# Mutating a nanobody against a DUF6285 domain-containing protein

Target, a DUF6285 domain-containing protein from Phenylobacterium (possibly one domain of it): MITHPRTEELVESVRLWIDEIRPTLDPRNAFLARVAANALATVHRELTHGPDAEADAVRLVSGLLDREGGHAELNSELCDRIRSGDFTVETPGLLAALAVMARNQLAIDQPNYKPEGSL

Starting binder, a nanobody: QVQLVESGGGLVQAGGSLTLSCVASGRTYSTLAMGWFRQAPGKEREFVAAIRWSRGRTNYADSVKGRFTISRDDAKNTVYLQMNSLKPEETAVYYCAANVRGLNGTNREEYVYWGQGTQVTVSS

Backbone model:
Amino acid sequence: MITHPRTEELVESVRLWIDEIRPTLDPRNAFLARVAANALATVHRELTHGPDAEADAVRLVSGLLDREGGHAELNSELCDRIRSGDFTVETPGLLAALAVMARNQLAIDQPNYKPEGSL
Amino acid sequence: QVQLVESGGGLVQAGGSLTLSCVASGRTYSTLAMGWFRQAPGKEREFVAAIRWSRGRTNYADSVKGRFTISRDDAKNTVYLQMNSLKPEETAVYYCAANVRGLNGTNREEYVYWGQGTQVTVSS
């Protein structure tokens, strides 16, 4: 068992420390600290939510293809089916699954983005 | 289209235990997580617990941590809420819900499909 903090916990701890000291910094360093904290927040979201987003994608694509497989294998077959025309915009569940996968990635990359039509 | 049916509610003495079940049917692969919410009379519906289908990660409201356990049976598309050491203030209608929108897991707006609810009454 690991007896020290996990990587995502270490990143969050540094981000919180940066936010704690930021009010004591001169304006240039306060701005740079805000940029650094935002970068660490993005890394933290990737570390904590990335595995769930990948697993959700596997579940969704596995359901569409009615087969088990790894992420790369399933994604390759999904792409092949779309390129060949076997899957189209009328394929039941395809657009919904793609929208969920896109929304999950956007939530990690740009958590405050509000796309028109709300994916 | 996902349908959710709760069961297992009832009357229990304070300090007692109860297990709720929620069976999901329909296009269940589109659900990312399942959650339990509760609503006491005159109160807003509040988050209780959630579990993700894919990796089994769980979330709990602070008020129930250590006493409630959420679990799942993937083969049956069923989610369970084991409630131990129940308190009278936990009297409420308990709702099962399906999260089809997001990674947070505790945000009510991520839950689109809801069951009819099952009454839990904890007597003193």
């Amino acid at each position: 068992m690991i007896t020290h903090p996990r990587t995502e916990e270490l990143v969050e701890s540094v981000r919180l420390w940066i936010d704690e000291i930021r009010p004591t910094l001169d304006p240039r360093n306060a701005f740079l600290a805000r940029v650094a904290a935002n970068a660490l927040a993005t890394v933290h979201r990737e570390l904590t939510h990335g595995p769930d987003a990948e697993a959700d994608a596997v579940r969704l694509v596995s359901g569409l293809l009615d087969r088990e497989g790894g992420h790369a294998e399933l994604n390759s077959e999904l792409c092949d089916r779309i390129r060949s025309g076997d899957f189209t915009v009328e394929t039941p569940g395809l657009l919904a699954a793609l929208a969920v996968m896109a929304r999950n990635q956007l939530a990690i990359d740009q958590p405050n983005y509000k796309p028109e039509g709300s994916l | 289209q996902v349908q959710l049916v709760e069961s297992g509610g009832g009357l229990v003495q304070a300090g007692g235990s109860l297990t709720l079940s929620c069976v999901a049917s329909g296009r269940t692969y589109s659900t990312l997580a399942m959650g339990w919410f509760r609503q006491a009379p005159g109160k807003e519906r509040e988050f209780v617990a959630a579990i993700r289908w894919s990796r089994g990660r769980t979330n709990y409201a602070d008020s129930v941590k250590g006493r409630f356990t959420i679990s799942r049976d993937d083969a049956k598309n069923t989610v369970y809420l084991q409630m131990n050491s129940l308190k009278p203030e936990e009297t409420a209608v308990y709702y099962c819900a399906a999260n089809v929108r997001g990674l947070n897991g505790t945000n009510r707006e991520e839950y689109v499909y809801w069951g009819q609810g099952t009454q839990v009454t904890v007597s003193s």

Residues are numbered sequentially along each chain, not by an antibody scheme. Every structure and binding effect described here is computed; none has been measured at the bench.

## The site

The modelled starting interface lies on target helices. The target's D52 and D56 supply negative charge, L60, V100, A53 and I108 offer nonpolar surface, and R59 sits alongside.

In the binder's CDR1, the backbones of T28, Y29 and T31 hydrogen-bond to R59, Y29 also lies against G63, and L32 rests on D56, L60 and V100. In CDR2, R52 forms a salt bridge with D56, while R55 and R57 each form one with D52. S54 hydrogen-bonds to D56 and to the backbone of A55, and W53 covers R59. In CDR3, L103 nestles among H49, D52, A53, N104 and I108. This is the first baseline.

## R57H/V100L

Benchmarked against the baseline, the R57H/V100L design ranks lower for predicted binding, so the baseline stays. R57, in CDR2, had a salt bridge with the target's D52, whereas the binder's V100, in CDR3, only grazed the target's V100 and R103. The model does not place the variant confidently, so its new contacts can't be read. Histidine is usually less positively charged than arginine, which may weaken the pairing with D52.

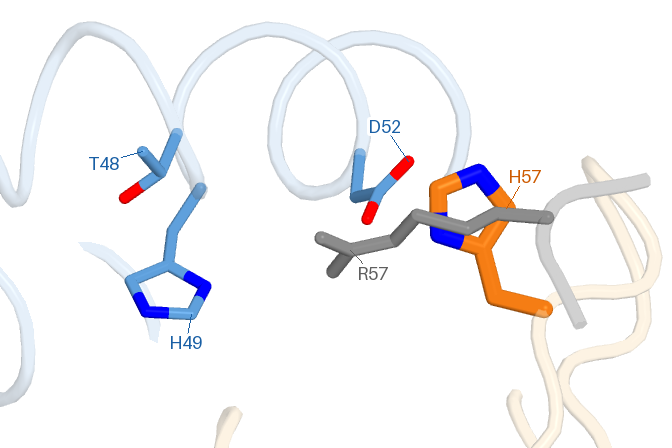
Close-up of R57H, with the old side chain in gray, the new one in orange and target residues T48, H49 and D52 in blue. Dashes in these pictures mark polar contacts in a single prediction; only those that persist from model to model count as bonds in the text.

## L32E/L103N

For the L32E/L103N design, the predicted strength of binding shrinks, and the baseline is kept. L32 sat against D56, L60 and V100, and L103 against H49, D52, A53, N104 and I108. Neither replacement has a reliable modelled position. Both mutations put polar or charged groups where leucines met partly nonpolar surface, a likely but unproven reason for the drop.

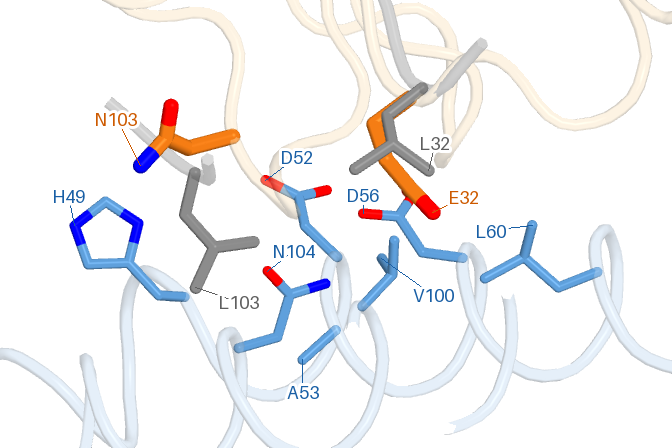
Close-up of L32E and L103N, laid onto the earlier design's pose, with target residues including D56, L60, A53 and N104.

## R52G/S54G

With R52G/S54G in place, predicted binding falls, and the baseline is unchanged. In CDR2, R52 lay along D52 and formed a salt bridge with D56, while S54 hydrogen-bonded to D56 and to the backbone of A55. The model gives no dependable placement for the variant. Glycine has no side chain to make such contacts, so losing them plausibly explains the result.

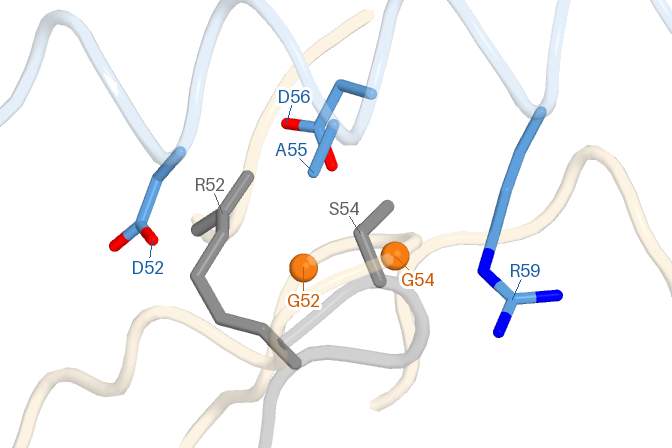
Close-up of R52G and S54G, with target residues D52, A55, D56 and R59.

## N104Y/N107D

Benchmarked against the baseline, the N104Y/N107D design ranks about equally for predicted binding and is not carried forward. Neither CDR3 asparagine had a steady target contact. Y104 now lies against H49 and A107, and its side chain hydrogen-bonds to the backbone of A107, while D107 still finds no steady partner. Elsewhere, S54 loses its hydrogen bond to the backbone of A55, which may offset the gain.

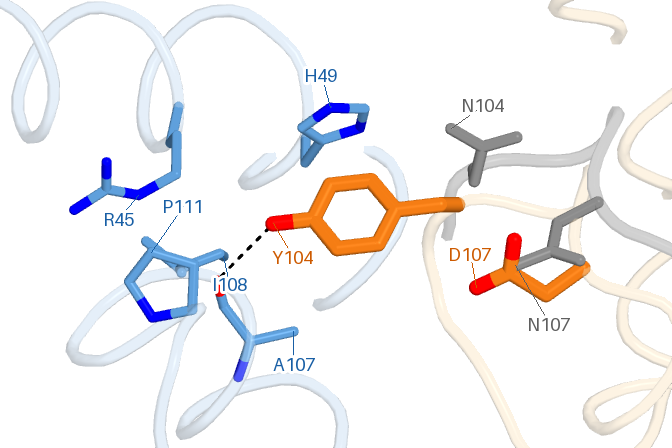
Close-up of N104Y and N107D, with target residues R45, H49, A107, I108 and P111.

## Y29H/L103Q

For the Y29H/L103Q design, the predicted strength of binding shrinks, so the baseline stays. Y29 had contributed a backbone hydrogen bond to R59 and contact with G63, and L103 its broad contact around A53 and I108. The variant's pose is too uncertain to show what replaces them. Glutamine's polarity may suit that surface less well than leucine, but the pair doesn't separate the two effects.

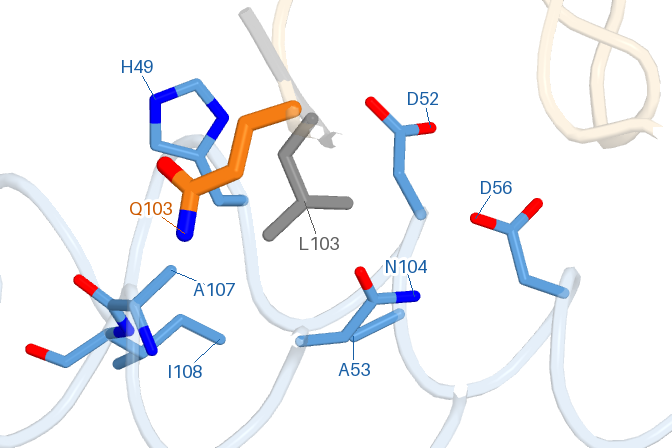
Close-up of L103Q, laid onto the earlier design's pose, with target residues including H49, D52, A53 and I108.

## N104Y/G105T

With N104Y/G105T in place, predicted binding rises, and this design becomes the new baseline. Neither original residue had a steady target contact. Y104 now lies against A107, while T105 still touches nothing consistently. Elsewhere, R52 adds a salt bridge with D52, and L103's backbone gains a hydrogen bond to the target's N104. The aromatic ring probably helps by adding surface contact, though the share owed to G105T is unknown.

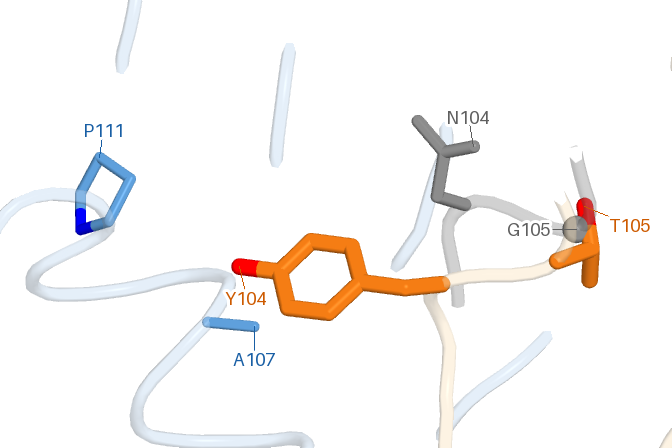
Close-up of N104Y and G105T, with target residues A107 and P111.

## L32M/L103A

Benchmarked against the baseline, the L32M/L103A design ranks far lower for predicted binding, and the baseline holds. L32 was resting on D56 and L60, and L103 still filled its site between H49 and I108. The variant has no trustworthy pose. Alanine is much smaller than leucine, so lost contact at 103 is a reasonable suspicion, but L32M may contribute too.

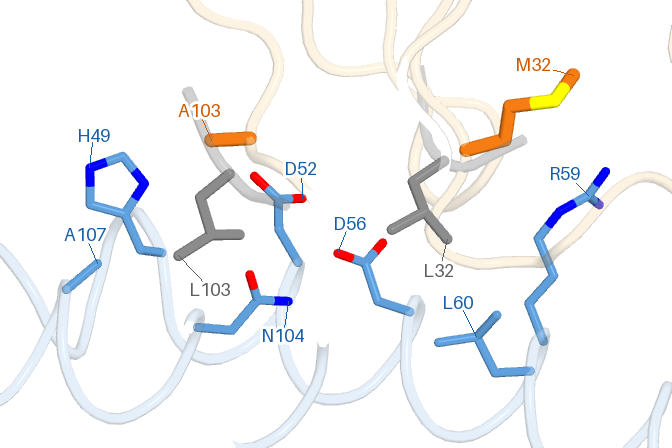
Close-up of L32M and L103A, laid onto the earlier design's pose, with target residues including D56, L60, H49 and N104.

## L32S/Y104L

For the L32S/Y104L design, the predicted strength of binding shrinks greatly, leaving the baseline in place. L32 had contacted D56 and L60, and Y104 had contacted A107. The model can't settle on where the new side chains go. Both are smaller than those they replace, which may cost contact, though the effects remain joined.

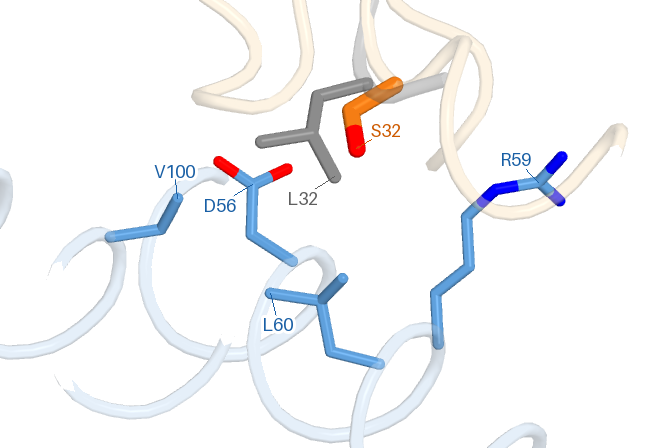
Close-up of L32S, laid onto the earlier design's pose, with target residues D56, R59, L60 and V100.

## R27H/T105Y

With R27H/T105Y in place, predicted binding rises, and the design becomes the new baseline. R27, in CDR1, had only brushed G93, and H27 has no steady contact. Y105 makes slight contact with S118 and L119. Elsewhere, L32 regains contact with the target's V100, but L103 loses H49 and the binder's R101 comes near the like-charged R103. These mixed changes don't clearly explain the improvement.

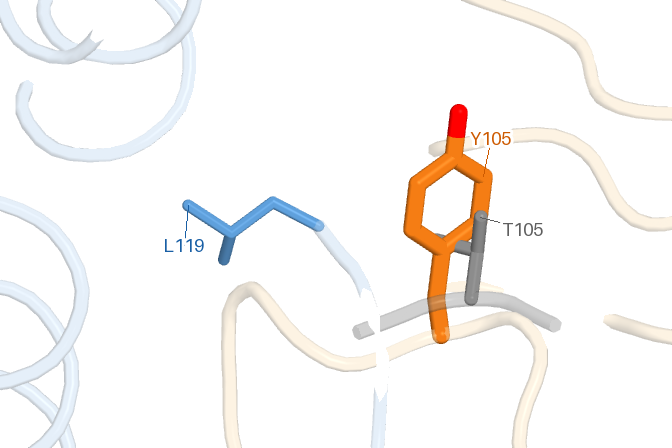
Close-up of T105Y, with target residue L119.

## S30I/Y104N

Benchmarked against the baseline, the S30I/Y104N design ranks far lower for predicted binding, so the baseline remains. S30, in CDR1, made only marginal contact with L60. Y104 was much busier, lying against A107, G117 and L119, with its side chain hydrogen-bonded to the backbone of P111. The variant's placement is unreliable. Asparagine is smaller and lacks an aromatic ring, so it probably can't replace that contact.

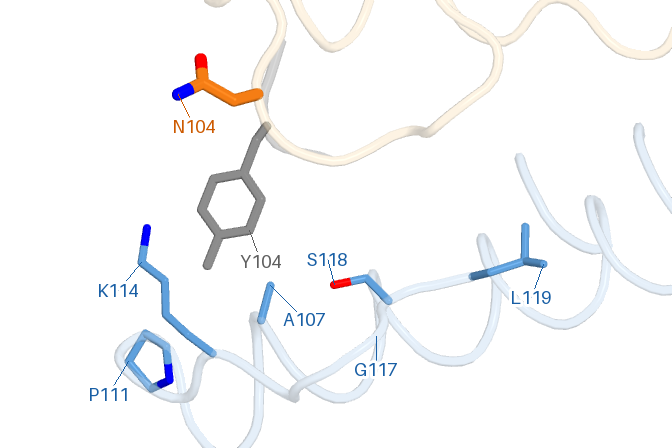
Close-up of Y104N, with target residues including A107, P111, G117 and L119.

## L103F/Y104K

For the L103F/Y104K design, the predicted strength of binding shrinks greatly, and the baseline stays. L103 had contacted D52, A53, N104 and I108, with a backbone hydrogen bond to N104, while Y104 spanned A107, G117 and L119. No firm pose emerges for the replacements. Phenylalanine stays nonpolar but is bulkier, and lysine gives up tyrosine's aromatic ring; either change could matter.

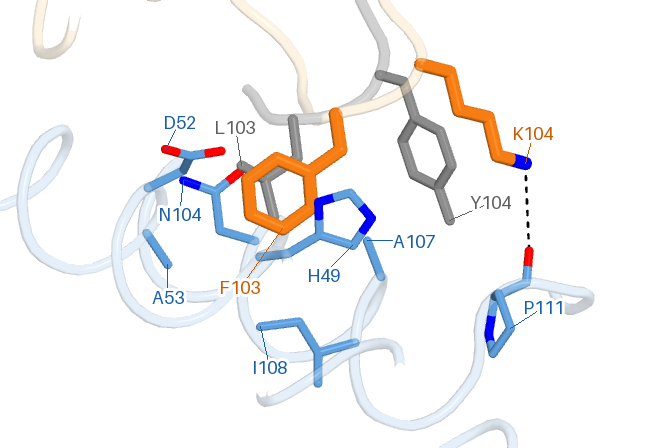
Close-up of L103F and Y104K, with target residues including D52, A53, I108 and P111.

## G102L/Y104F

With G102L/Y104F in place, predicted binding falls sharply, and the baseline is retained. The pose shifts. G102 had made only marginal contact, but L102 now occupies surface around H49, D52, A53, N104 and I108, and its backbone hydrogen-bonds to N104. L103 gains H49 but loses D52 and A53, and L32 loses L60. F104 keeps only slight contact with P111. Y29 gains G93 and S54 a hydrogen bond to D56, without rescuing the ranking. Leucine's added bulk at 102 may be what displaces L103.

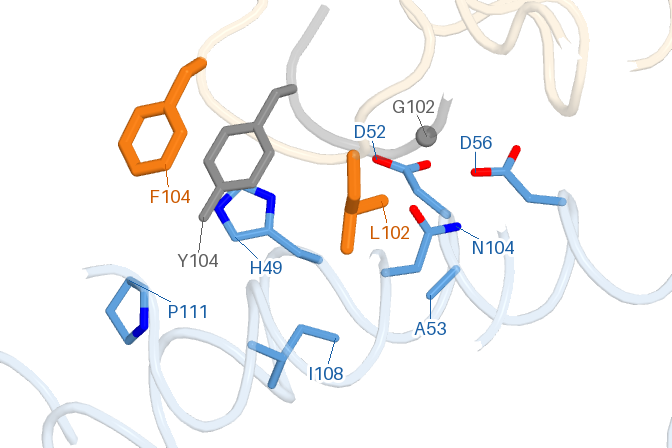
Close-up of G102L and Y104F, with target residues including H49, A53, I108 and P111.

## S30I/N107D

Benchmarked against the baseline, the S30I/N107D design ranks higher for predicted binding and becomes the new baseline. I30 still makes only marginal contact with L60. N107's side chain had hydrogen-bonded to the backbone of E116; D107 instead forms a salt bridge with K114 and a hydrogen bond to S118. The binder's E109 and E110 also gain salt bridges with K114, and the backbones of Y105 and S118 pair. Aspartate's negative charge plausibly helps beside K114, although S30I's share isn't isolated.

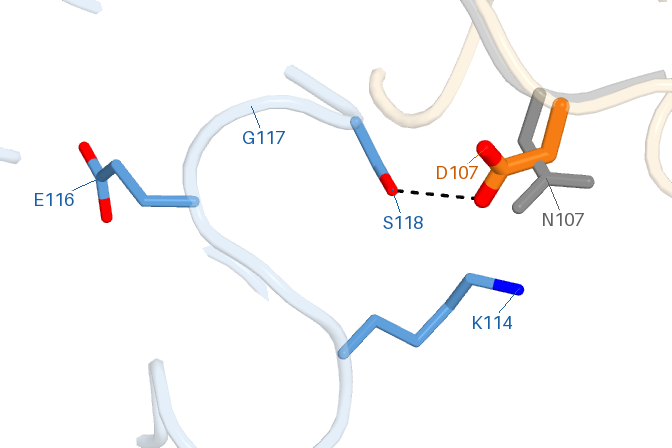
Close-up of N107D, with target residues K114, E116, G117 and S118.

## R52E/E109L

For the R52E/E109L design, the predicted strength of binding shrinks greatly, so the baseline stays. R52 had formed a salt bridge with D56; E52 instead sits near the like-charged D52. E109 gives up its salt bridge with K114, and L109 lies against L119. New contacts from G102, L103 and Y105 appear, while L32 loses V100, R57 loses the backbone of T48, and L103 loses N104. Repulsion between E52 and D52 is a likely contributor.

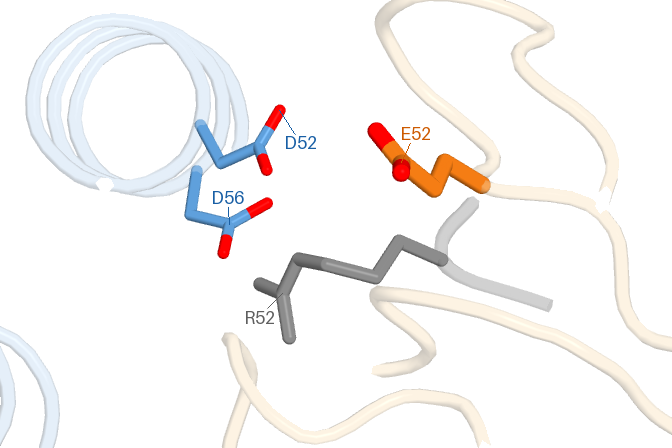
Close-up of R52E, with target residues D52 and D56.

## Y29F/G102S

With Y29F/G102S in place, predicted binding falls sharply, and the baseline is unchanged. Y29 had paired its backbone with R59 and rested on G63, while G102 only skimmed D56, V100 and N104. The variant isn't confidently placed. Phenylalanine differs from tyrosine only by a hydroxyl group, which had no recorded contact here, so the contacts don't explain the size of the drop.

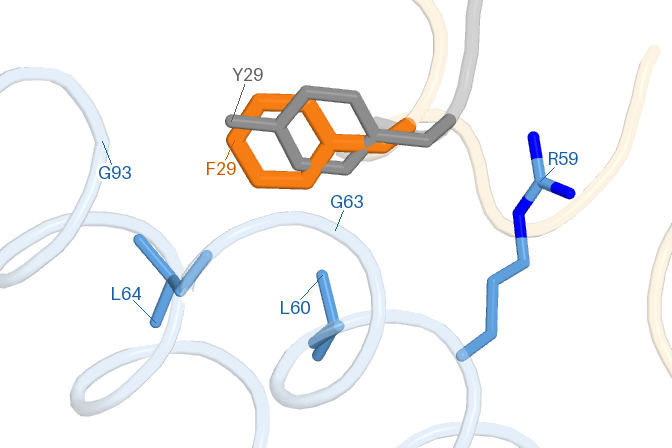
Close-up of Y29F, with target residues including R59, L60, G63 and G93.

## T28E/Y29E

Benchmarked against the baseline, the T28E/Y29E design ranks far lower for predicted binding, and the baseline holds. Both glutamates keep their backbone hydrogen bonds to R59, but contact between residue 29 and G63 disappears. Farther away, Y105 loses its backbone pairing with S118, and E109 its salt bridge with K114. Losing tyrosine's aromatic surface may be part of the cause.

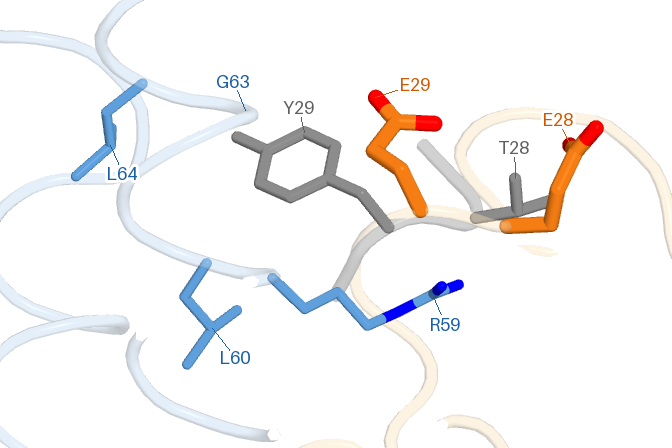
Close-up of T28E and Y29E, with target residues R59, L60, G63 and L64.

## R55L/Y105T

For the R55L/Y105T design, the predicted strength of binding grows, and the design becomes the new baseline. L55 keeps contact with P51 and A55 but loses R55's salt bridge with D52. T105 keeps the backbone pairing with S118 but not Y105's contact with L119. R57 gains hydrogen bonds to H49 and the backbone of L119, in place of the one to T48, and N59 also reaches the backbone of L119. Losing one arginine may be tolerable because R52 and R57 still pair with D52.

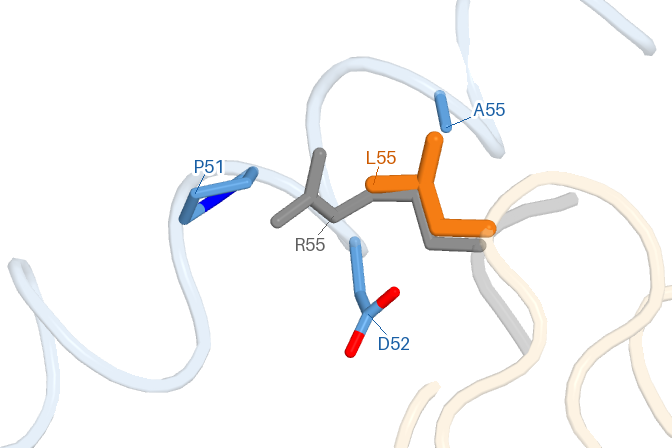
Close-up of R55L, with target residues P51, D52 and A55.

## The overall best design

The last baseline is the best design overall, and is predicted to bind far better than the start. It carries R27H, S30I, R55L, N104Y, G105T and N107D.

Final binder: QVQLVESGGGLVQAGGSLTLSCVASGHTYITLAMGWFRQAPGKEREFVAAIRWSLGRTNYADSVKGRFTISRDDAKNTVYLQMNSLKPEETAVYYCAANVRGLYTTDREEYVYWGQGTQVTVSS

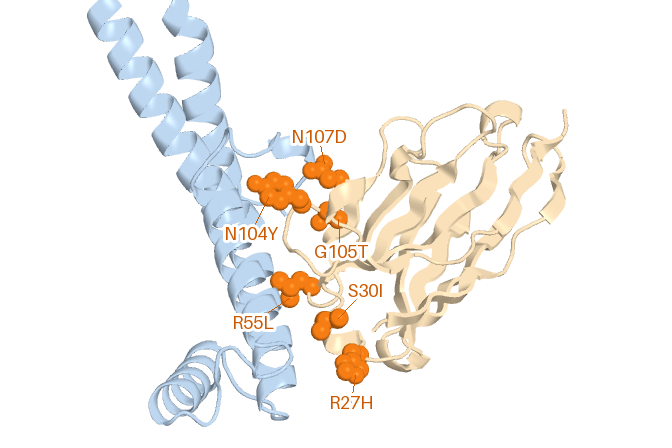
The whole final complex, with the target in pale blue, the binder in pale orange and side chains that differ from the start shown as orange spheres.

## What this target wants from a binder

The predictions favor positive charge facing D52 and D56. R52 and R57 fill that role, and designs replacing either rank lower; glutamate at 52 brings like charges together. Position 55 seems freer, since leucine appears in an improved design.

They also favor leucine at 32 and 103, against the mostly nonpolar surface around L60, V100, A53 and I108. Polar, smaller and bulkier substitutes at 103 all appear in weaker designs, as do polar substitutes and methionine at 32, but always alongside another mutation. Glycine at 102 looks worth keeping, with the same caution.

At 104, tyrosine is the best-supported choice. In the final model it reaches A107, Y113, K114, S118 and L119, and designs replacing it with leucine, asparagine, lysine or phenylalanine all rank far lower. Tyrosine at 29 also seems worth retaining, though the reason is less clear.

Near K114, negative charge is favored: D107 and E110 both form salt bridges with it in the final model. D107 made no steady contact in its first design, so its value probably depends on how the rest of CDR3 sits. Position 105 accepts threonine or tyrosine, and its backbone pairing with S118 survives either way. The contributions of H27 and I30 remain unresolved.